# Editing a nanobody against a STAS domain-containing protein

The target is a STAS domain-containing protein from Planctomycetaceae.

Target sequence: MVENLEIFEVEVSAPNLVVVPQGSTLQFLYSNVQTESNKVLRLFDAPEIKNVIIDLSKVDYLDSIIIGSIIRLLQRARQTGGQAVFCNACENMQNILKCIKVGSLWPLFETREEAIAAINAN

Starting nanobody, numbered sequentially along the chain: QLQLVESGGGLVQAGGSMRLSCAASGFSKVYKYGWHRQAPGKQRELVAKIVADSTYYDDSVKGRFTISRDNTKNTVYLQMNSLKVEDTAVYYCAAYTLGLYPTEEYWGQGTQVTVSS

Computed backbone of the complex, before any changes:
């Protein structure tokens, strides 16, 4: 388990890493965002971790700094041959993801269960 | 060619049972199947869906209908028990190969279910 995380909750269920952002930068110091993002990225050093699932159930908005950190995680999973997806986005978050075209690069699923099922279907 | 073919519909008396089948051919990665229905003059509505081993049912059919699948045959079933006149509709099978965004969904042509009193 990863300790001292406030910005991201992390759930490890190999081969899946579930990352749950807790809020925007206004709630957290910028340096803490980079520190926590790096801690989560290091979980991909473990060979049993292949996929990342970004679970947006706790947020209805994310700023560009948090989104940037999430994109680093999604890219890391792809670089190691894994899958990277979003789930649990409320309507406002869905619109944000569509506006910045993130969903065309990484799919969005309605629920975490659907995201896992889609990963396993591949 | 990707194809969904429903079968098993027909006429049944209220209180009776019927099983619908949906044969999926040509699909390589389907993460979710659903059964929808459309009664005359109404919008198409979700009846049941299955994602891996998890199922969902509309409240109007919960306890009476069961969705299941056989991955070895690429077939999805809807077992309908204790049928009511208000269950009369065209039933459609749906398969989903992509998520909510982007989305990619496929539909069968439908099978008529008529419940007589």

All structures and binding effects here are computed rather than measured.

## 1. Val51 to Leu, Tyr101 to Leu

In the starting design, the first reference, CDR2 Val51 rests against target Glu113 and Glu114. CDR3 Tyr101 contacts target Lys98, Gly103 and Leu108, sharing a backbone hydrogen bond with the last. When it comes to replacing both with Leu, predicted binding gets worse. The variant has no reliable pose, and neither edit can be blamed alone.

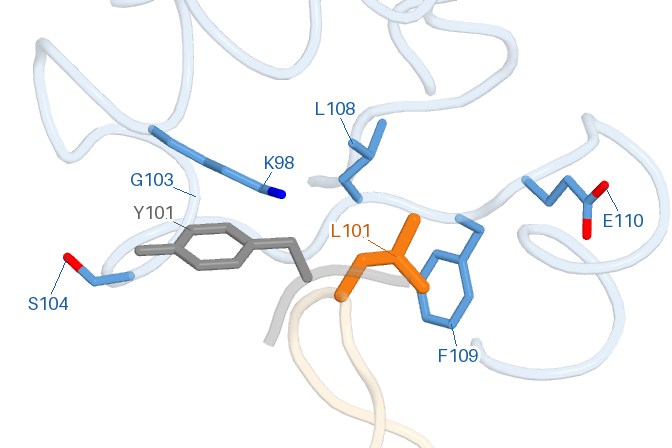
Tyr101 to Leu on the reference pose, with the old side chain gray, the new one orange, and target residues including Lys98, Gly103 and Leu108 blue. Here and below, any dashes link polar atoms that lie close in one sampled model; only those that persist from model to model count as bonds in the text.

## 2. Val51 to Lys

Binder Val51, against target Glu113 and Glu114, now changes alone. In silico, Lys should lower affinity sharply. No dependable pose emerges. A positive charge might seem to suit two glutamates, but the site may need a compact side chain.

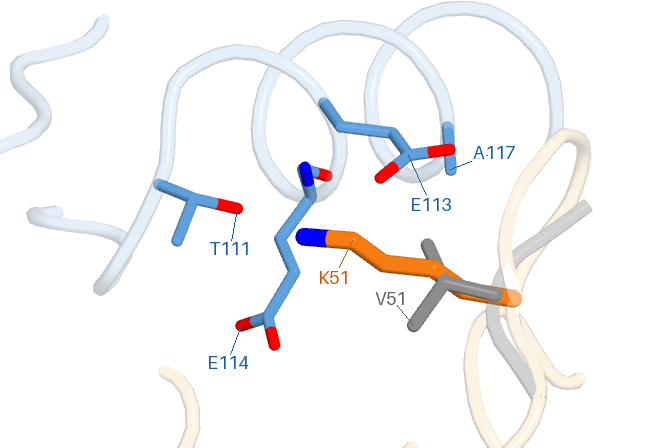
Val51 to Lys on the reference pose, with target Glu113 and Glu114.

## 3. Val51 to Ile, Ser54 to Pro

Both CDR2 residues meet target Glu113, Ser54 through a hydrogen bond. The pair of edits is predicted to make a much looser binder than the reference. Its placement is uncertain. Proline removes a hydroxyl and restricts the backbone, while isoleucine adds bulk, and either could be responsible.

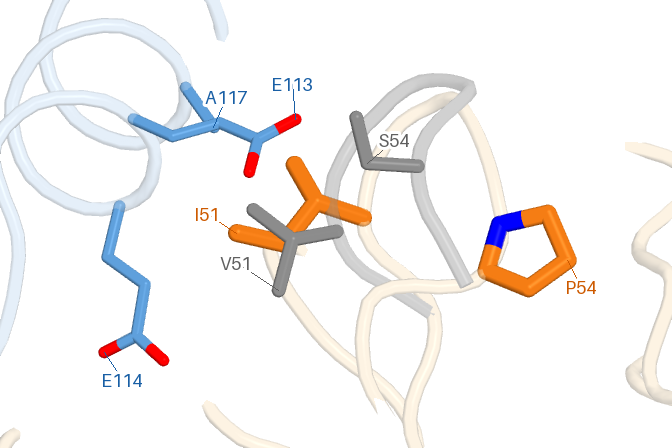
Val51 to Ile and Ser54 to Pro on the reference pose, with target Glu113, Glu114 and Ala117.

## 4. Val30 to Ile, Pro102 to Arg

CDR1 Val30 grazes target Ala121, and CDR3 Pro102 brushes target Gly103 and Pro107. With these edits, predicted binding gets much better, and the variant becomes the reference.

Both new residues stay peripheral, Ile30 by target Ala121 and Arg102 by target Ser104 and Pro107, but the pose shifts. Binder Leu98 settles onto target Pro107, Phe109 and Ala118. Binder Tyr31 leaves target Glu114 and Ala117, and binder Leu100 loses its backbone hydrogen bond with target Leu108. Covering that nonpolar patch with Leu98 plausibly explains the gain, though neither edit can take sole credit.

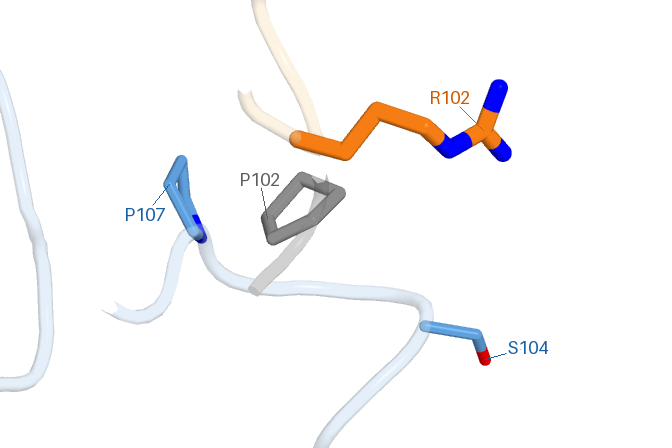
Pro102 to Arg, with the old binder laid onto the new pose, beside target Ser104 and Pro107.

## 5. Lys29 to Asn

CDR1 Lys29 lies against target Ala121 and Asn122. In silico, Asn should raise affinity, and the edit joins the reference. Asn29 only skims those residues, but binder Tyr31 regains target Ala117, and binder Leu98 adds contact with target Ile119 and a backbone hydrogen bond to target Asn122. A short polar residue may let its neighbours sit closer.

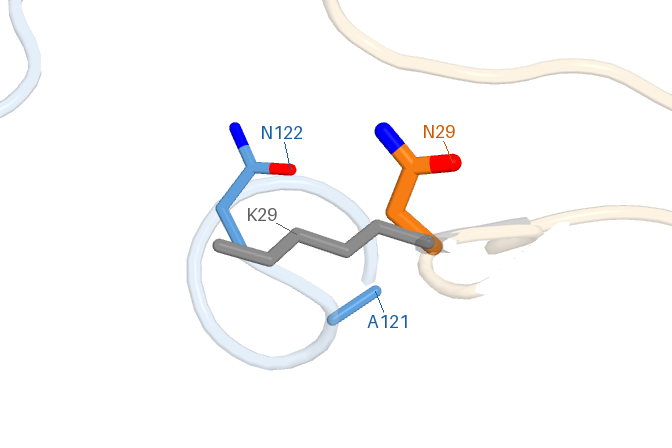
Lys29 to Asn, with target Ala121 and Asn122.

## 6. Arg102 to Phe

Binder Arg102 lightly touches target Ser104 and Pro107. Phe is expected to make a far looser binder. It just reaches target Pro107, and binder Leu98 loses its hold on target Ile119 and Asn122. Position 102 may act indirectly, through how CDR3 sits.

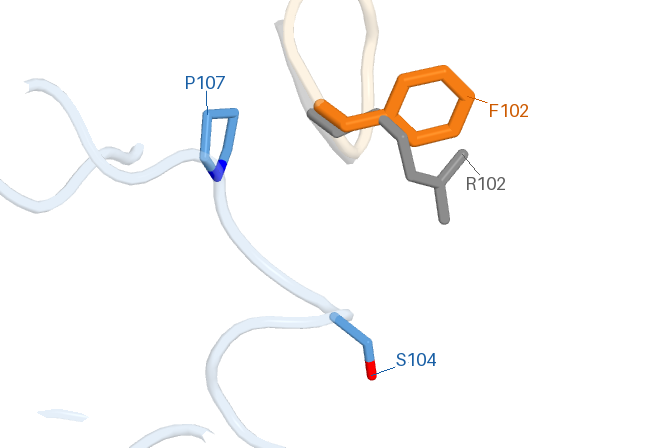
Arg102 to Phe, with target Ser104 and Pro107.

## 7. Leu98 to Asn, Leu100 to Met

Binder Leu98 covers target Pro107, Phe109, Ala118 and Ile119, while binder Leu100 now leans on target Arg78 and bonds to it through the backbone. For this pair, modelled binding gets much worse.

The pose shifts: Asn98 hydrogen-bonds to the target's Leu108 backbone, and Met100 meets target Ser104. Despite new contacts elsewhere, binder Tyr31 loses target Ala117 and Ala118, and binder Ser54 loses target Glu113. A polar amide probably suits the nonpolar patch poorly, though the edits are not separated.

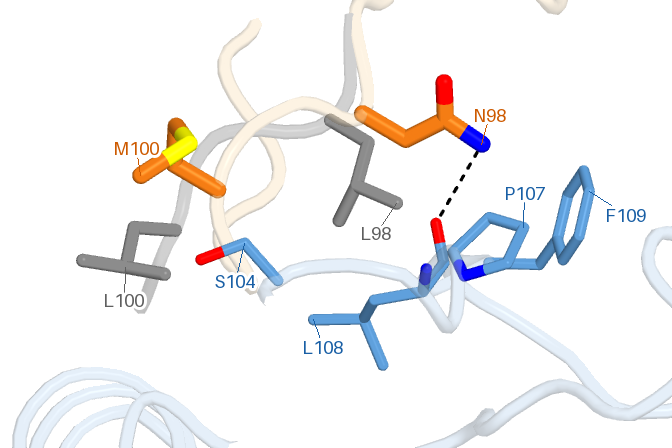
Leu98 to Asn and Leu100 to Met, with the old binder laid onto the new pose, beside target Ser104, Pro107, Leu108 and Phe109.

## 8. Lys32 to Tyr, Tyr56 to Arg

CDR1 Lys32 forms a salt bridge with target Glu114, while CDR2 Tyr56 has no consistent partner. In silico, these edits should greatly lower affinity. The variant cannot be placed reliably. Losing the charge pair is a plausible cause, but Arg56 may contribute.

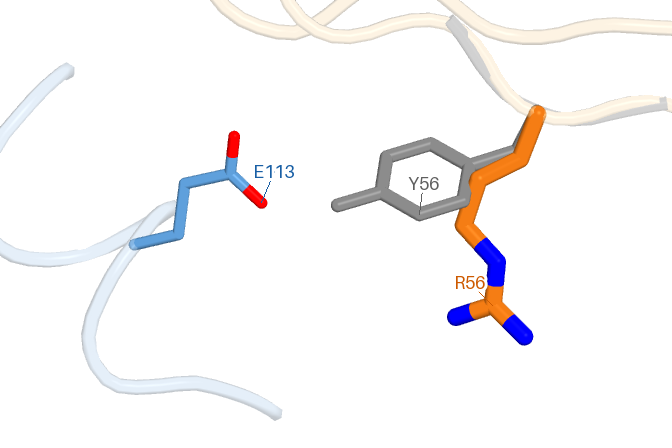
Tyr56 to Arg on the reference pose, with target Glu113.

## 9. Asn29 to Val

Binder Asn29 skims target Ala121 and Asn122. Val is predicted to give a looser binder than the reference. It presses against target Ala121, but the contacts that binder Tyr31 and Leu98 gain in variant 5 disappear. As with lysine, closer contact here seems to cost contacts elsewhere.

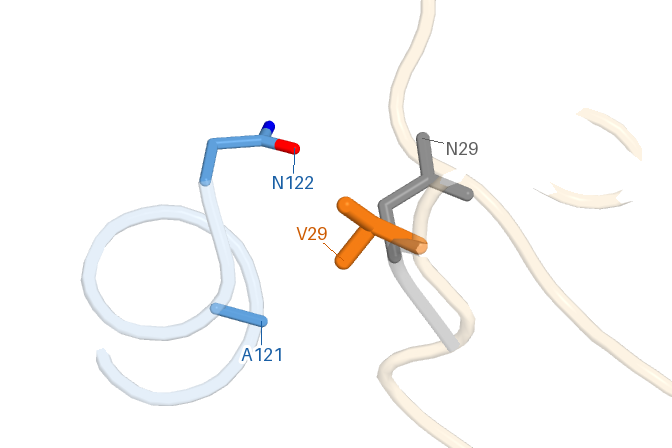
Asn29 to Val, with target Ala121 and Asn122.

## 10. Leu98 to Ile, Tyr101 to Asp

Binder Leu98 occupies the nonpolar patch, and binder Tyr101 now rests on target Arg78 and Leu105. When it comes to these edits, computed binding gets worse. Asp101 keeps target Leu105 and forms a salt bridge with target Arg78. Ile98 retains most of the patch but loses target Ile119 and the hydrogen bond to target Asn122. The new charge pair apparently cannot offset the altered branching, the lost ring, or both.

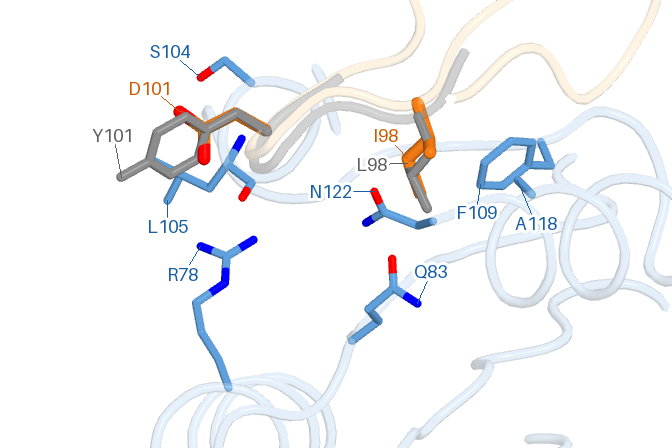
Leu98 to Ile and Tyr101 to Asp, with target Arg78, Leu105, Phe109 and Ala118.

## 11. Ile30 to Met, Lys32 to Arg

Binder Ile30 grazes target Ala121, and binder Lys32 pairs with target Glu114. In silico, affinity should fall steeply. No trustworthy pose results. Arginine keeps the charge, so lysine's shape may matter too, unless Met30 causes the loss.

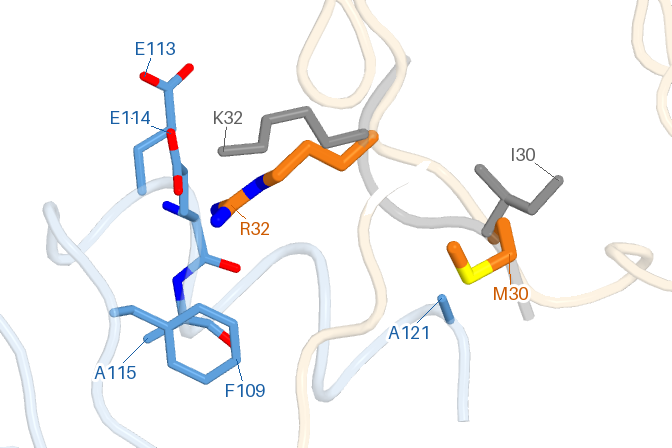
Ile30 to Met and Lys32 to Arg on the reference pose, with target Phe109, Glu114 and Ala121.

## 12. Leu100 to Thr

Binder Leu100 holds target Arg78 through packing and a backbone hydrogen bond. Thr is predicted to make the binder neither appreciably tighter nor looser, and the reference keeps Leu. The hydrogen bond survives while the packing goes, suggesting that this packing adds little.

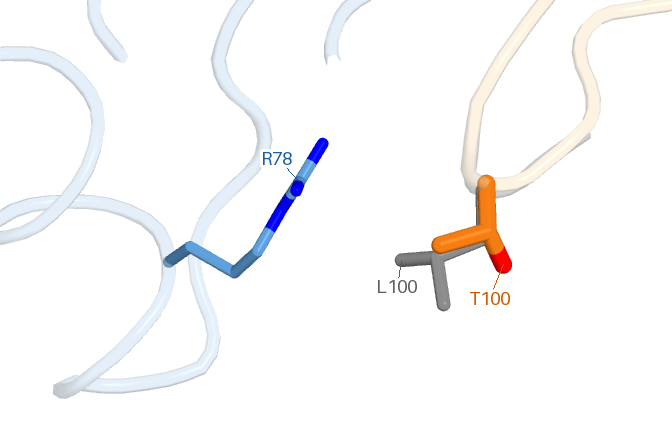
Leu100 to Thr, with target Arg78.

## 13. Lys32 to Asn

Binder Lys32, the partner of target Glu114, changes alone. With Asn, predicted binding gets much worse. The pose is unresolved, but a short neutral amide cannot form the salt bridge, which probably accounts for the loss.

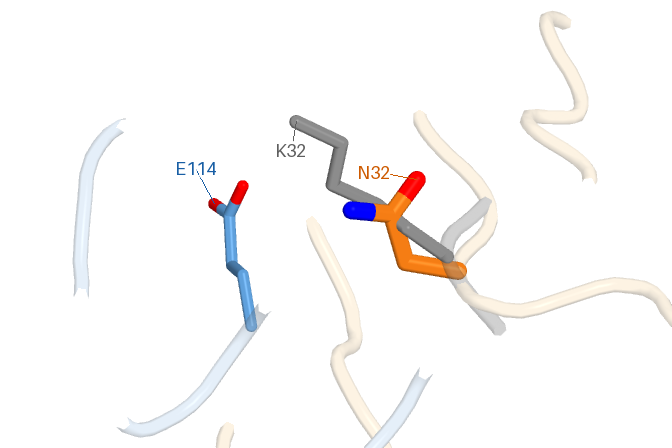
Lys32 to Asn on the reference pose, with target Glu114.

## 14. Lys32 to His

An imidazole ring replaces the binder lysine that bridges to target Glu114. In silico, this should lower affinity substantially. The model settles on no clear arrangement. Histidine is shorter and mostly uncharged at neutral pH, so it likely supplies neither lysine's reach nor its charge.

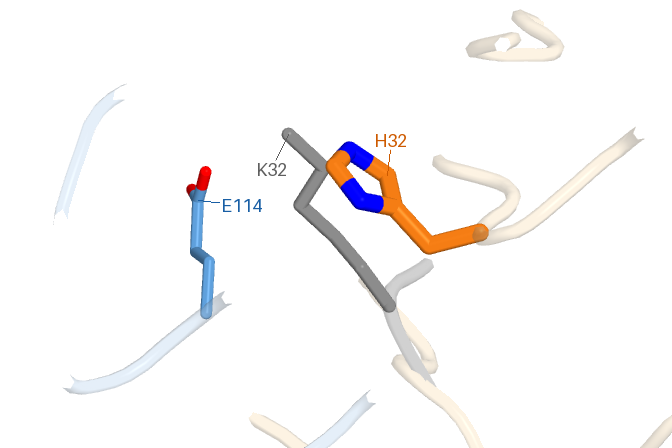
Lys32 to His, with target Glu114.

## 15. Leu100 to Glu, Arg102 to Gly

Binder Leu100 engages target Arg78, and binder Arg102 brushes target Ser104 and Pro107. The expected result is a looser binder. Glu100 hardly reaches target Arg78 despite their opposite charges, and Gly102 grazes target Pro107. Binder Leu98 and Tyr101 lose target Ile119 and Leu105, respectively. Either edit may unsettle CDR3.

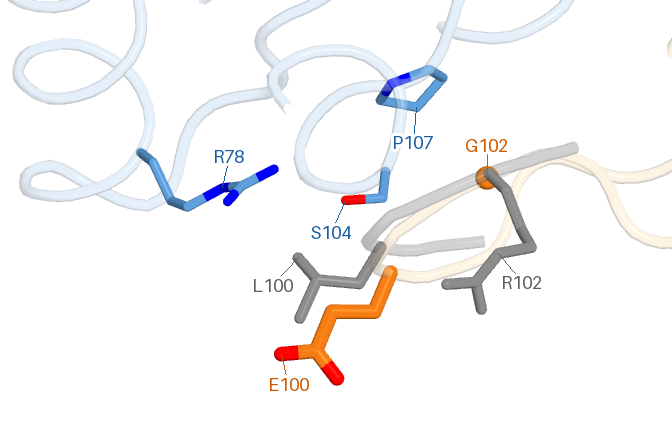
Leu100 to Glu and Arg102 to Gly, with target Arg78, Ser104 and Pro107.

## 16. Leu98 to Met

Binder Leu98 covers target Pro107, Phe109, Ala118 and Ile119, with a backbone hydrogen bond to target Asn122. Now, when it comes to Met, predicted binding gets better, and this variant becomes the reference. Met98 covers the same residues without that hydrogen bond. The contacts alone do not explain the gain, though a flexible, unbranched chain may fit more comfortably.

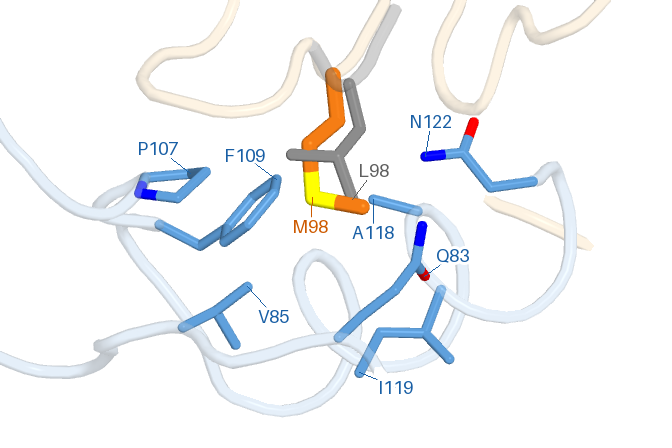
Leu98 to Met, with target Pro107, Phe109, Ala118 and Ile119.

## 17. Tyr31 to Leu

CDR1 Tyr31 lies across target Phe109, Ala117 and Ala118. In silico, Leu should lower affinity sharply. With no reliable pose the cause is uncertain, but a broad aromatic ring may cover this surface in a way leucine cannot.

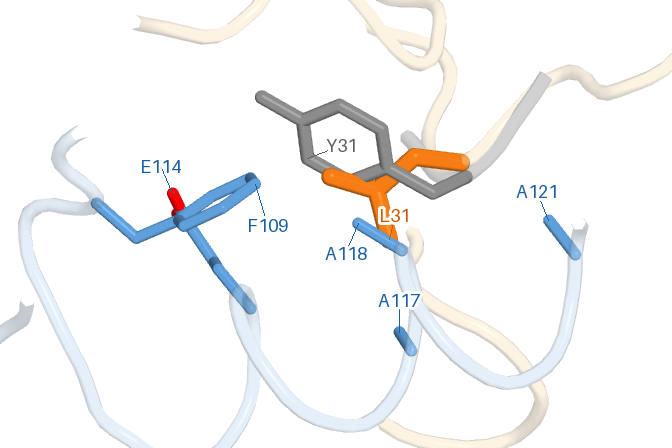
Tyr31 to Leu on the reference pose, with target Phe109, Ala117 and Ala118.

## 18. Lys32 to Tyr

Binder Lys32, paired with target Glu114, becomes Tyr, this time with binder Tyr56 intact. The prediction is a far looser binder than the reference. Its placement is again unclear. This edit is damaging enough alone, consistent with a need for the lysine salt bridge.

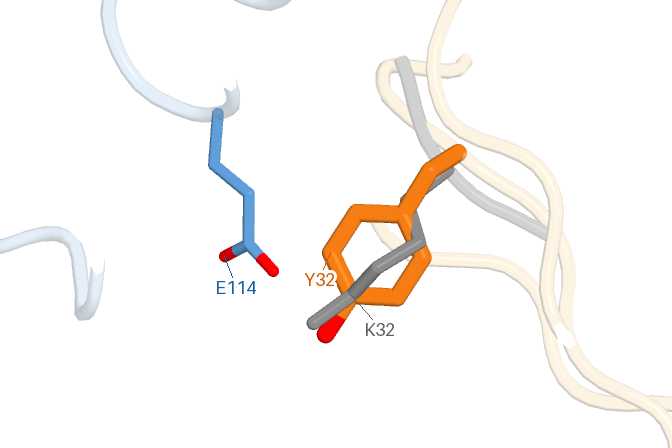
Lys32 to Tyr on the reference pose, with target Glu114.

## 19. Met98 to Tyr

Binder Met98 sits on target Pro107, Phe109, Ala118 and Ile119. With Tyr, modelled binding gets much worse. Tyr98 keeps the first three, reaches target Asn122 and hydrogen-bonds to target Gln83, but loses target Ile119. Binder Asn29 also loses the hydrogen bond it makes to target Asn122 in the current reference. The ring may be too large or rigid here.

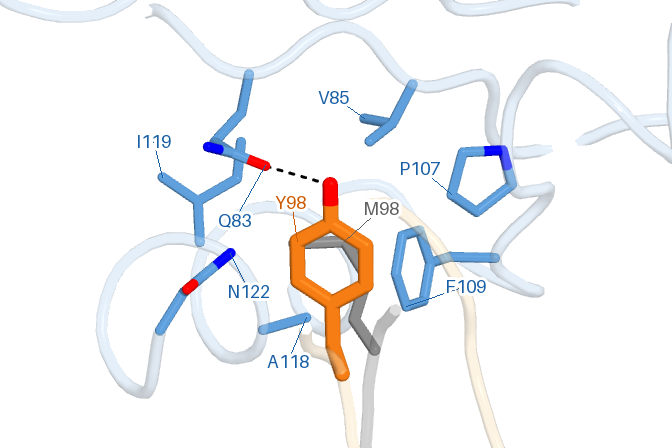
Met98 to Tyr, with target Gln83, Pro107, Phe109, Ile119 and Asn122.

## The resulting design

Variant 16 is the best overall, with far better predicted binding than the start. It carries Lys29 to Asn, Val30 to Ile, Leu98 to Met and Pro102 to Arg.

Final sequence: QLQLVESGGGLVQAGGSMRLSCAASGFSNIYKYGWHRQAPGKQRELVAKIVADSTYYDDSVKGRFTISRDNTKNTVYLQMNSLKVEDTAVYYCAAYTMGLYRTEEYWGQGTQVTVSS

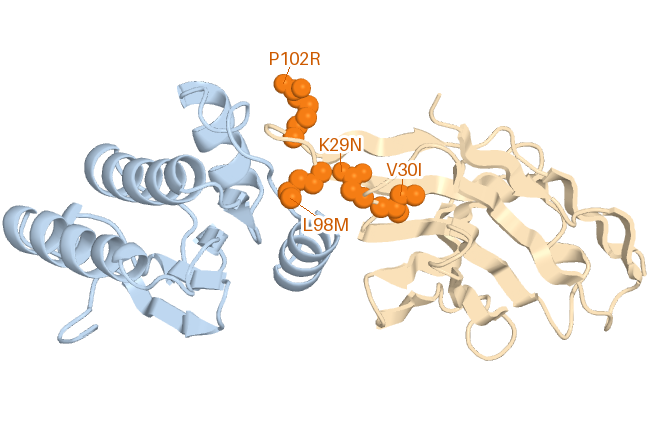
The final complex, with the target pale blue, the binder pale orange, and side chains that differ from the start as orange spheres.

## What the predictions favor

The predictions favor covering the target's nonpolar surface around Phe109 and Ala118 with binder Tyr31 and a flexible hydrophobic residue at 98, Met ahead of Leu. At the target's acidic helix, Glu114 pairs with binder Lys32 and Lys49, while target Glu113 takes hydrogen bonds from binder Ser54 and Tyr56, beside the compact binder Val51.

At the edges of the binder's footprint, they favor a small polar Asn29 and the combination of Ile30 and Arg102. Binder Tyr101 rests on target Leu105, and position 100 accepts Leu or Thr, both keeping the backbone bond to target Arg78.

The binder edits to avoid are replacements of Lys32, along with Val at 29, Leu at 31, Lys at 51, Tyr at 98 and Phe at 102. Larger aliphatic residues at 51, Asn or Ile at 98, and acidic residues facing target Arg78 also look unfavorable, though that evidence comes only from paired edits.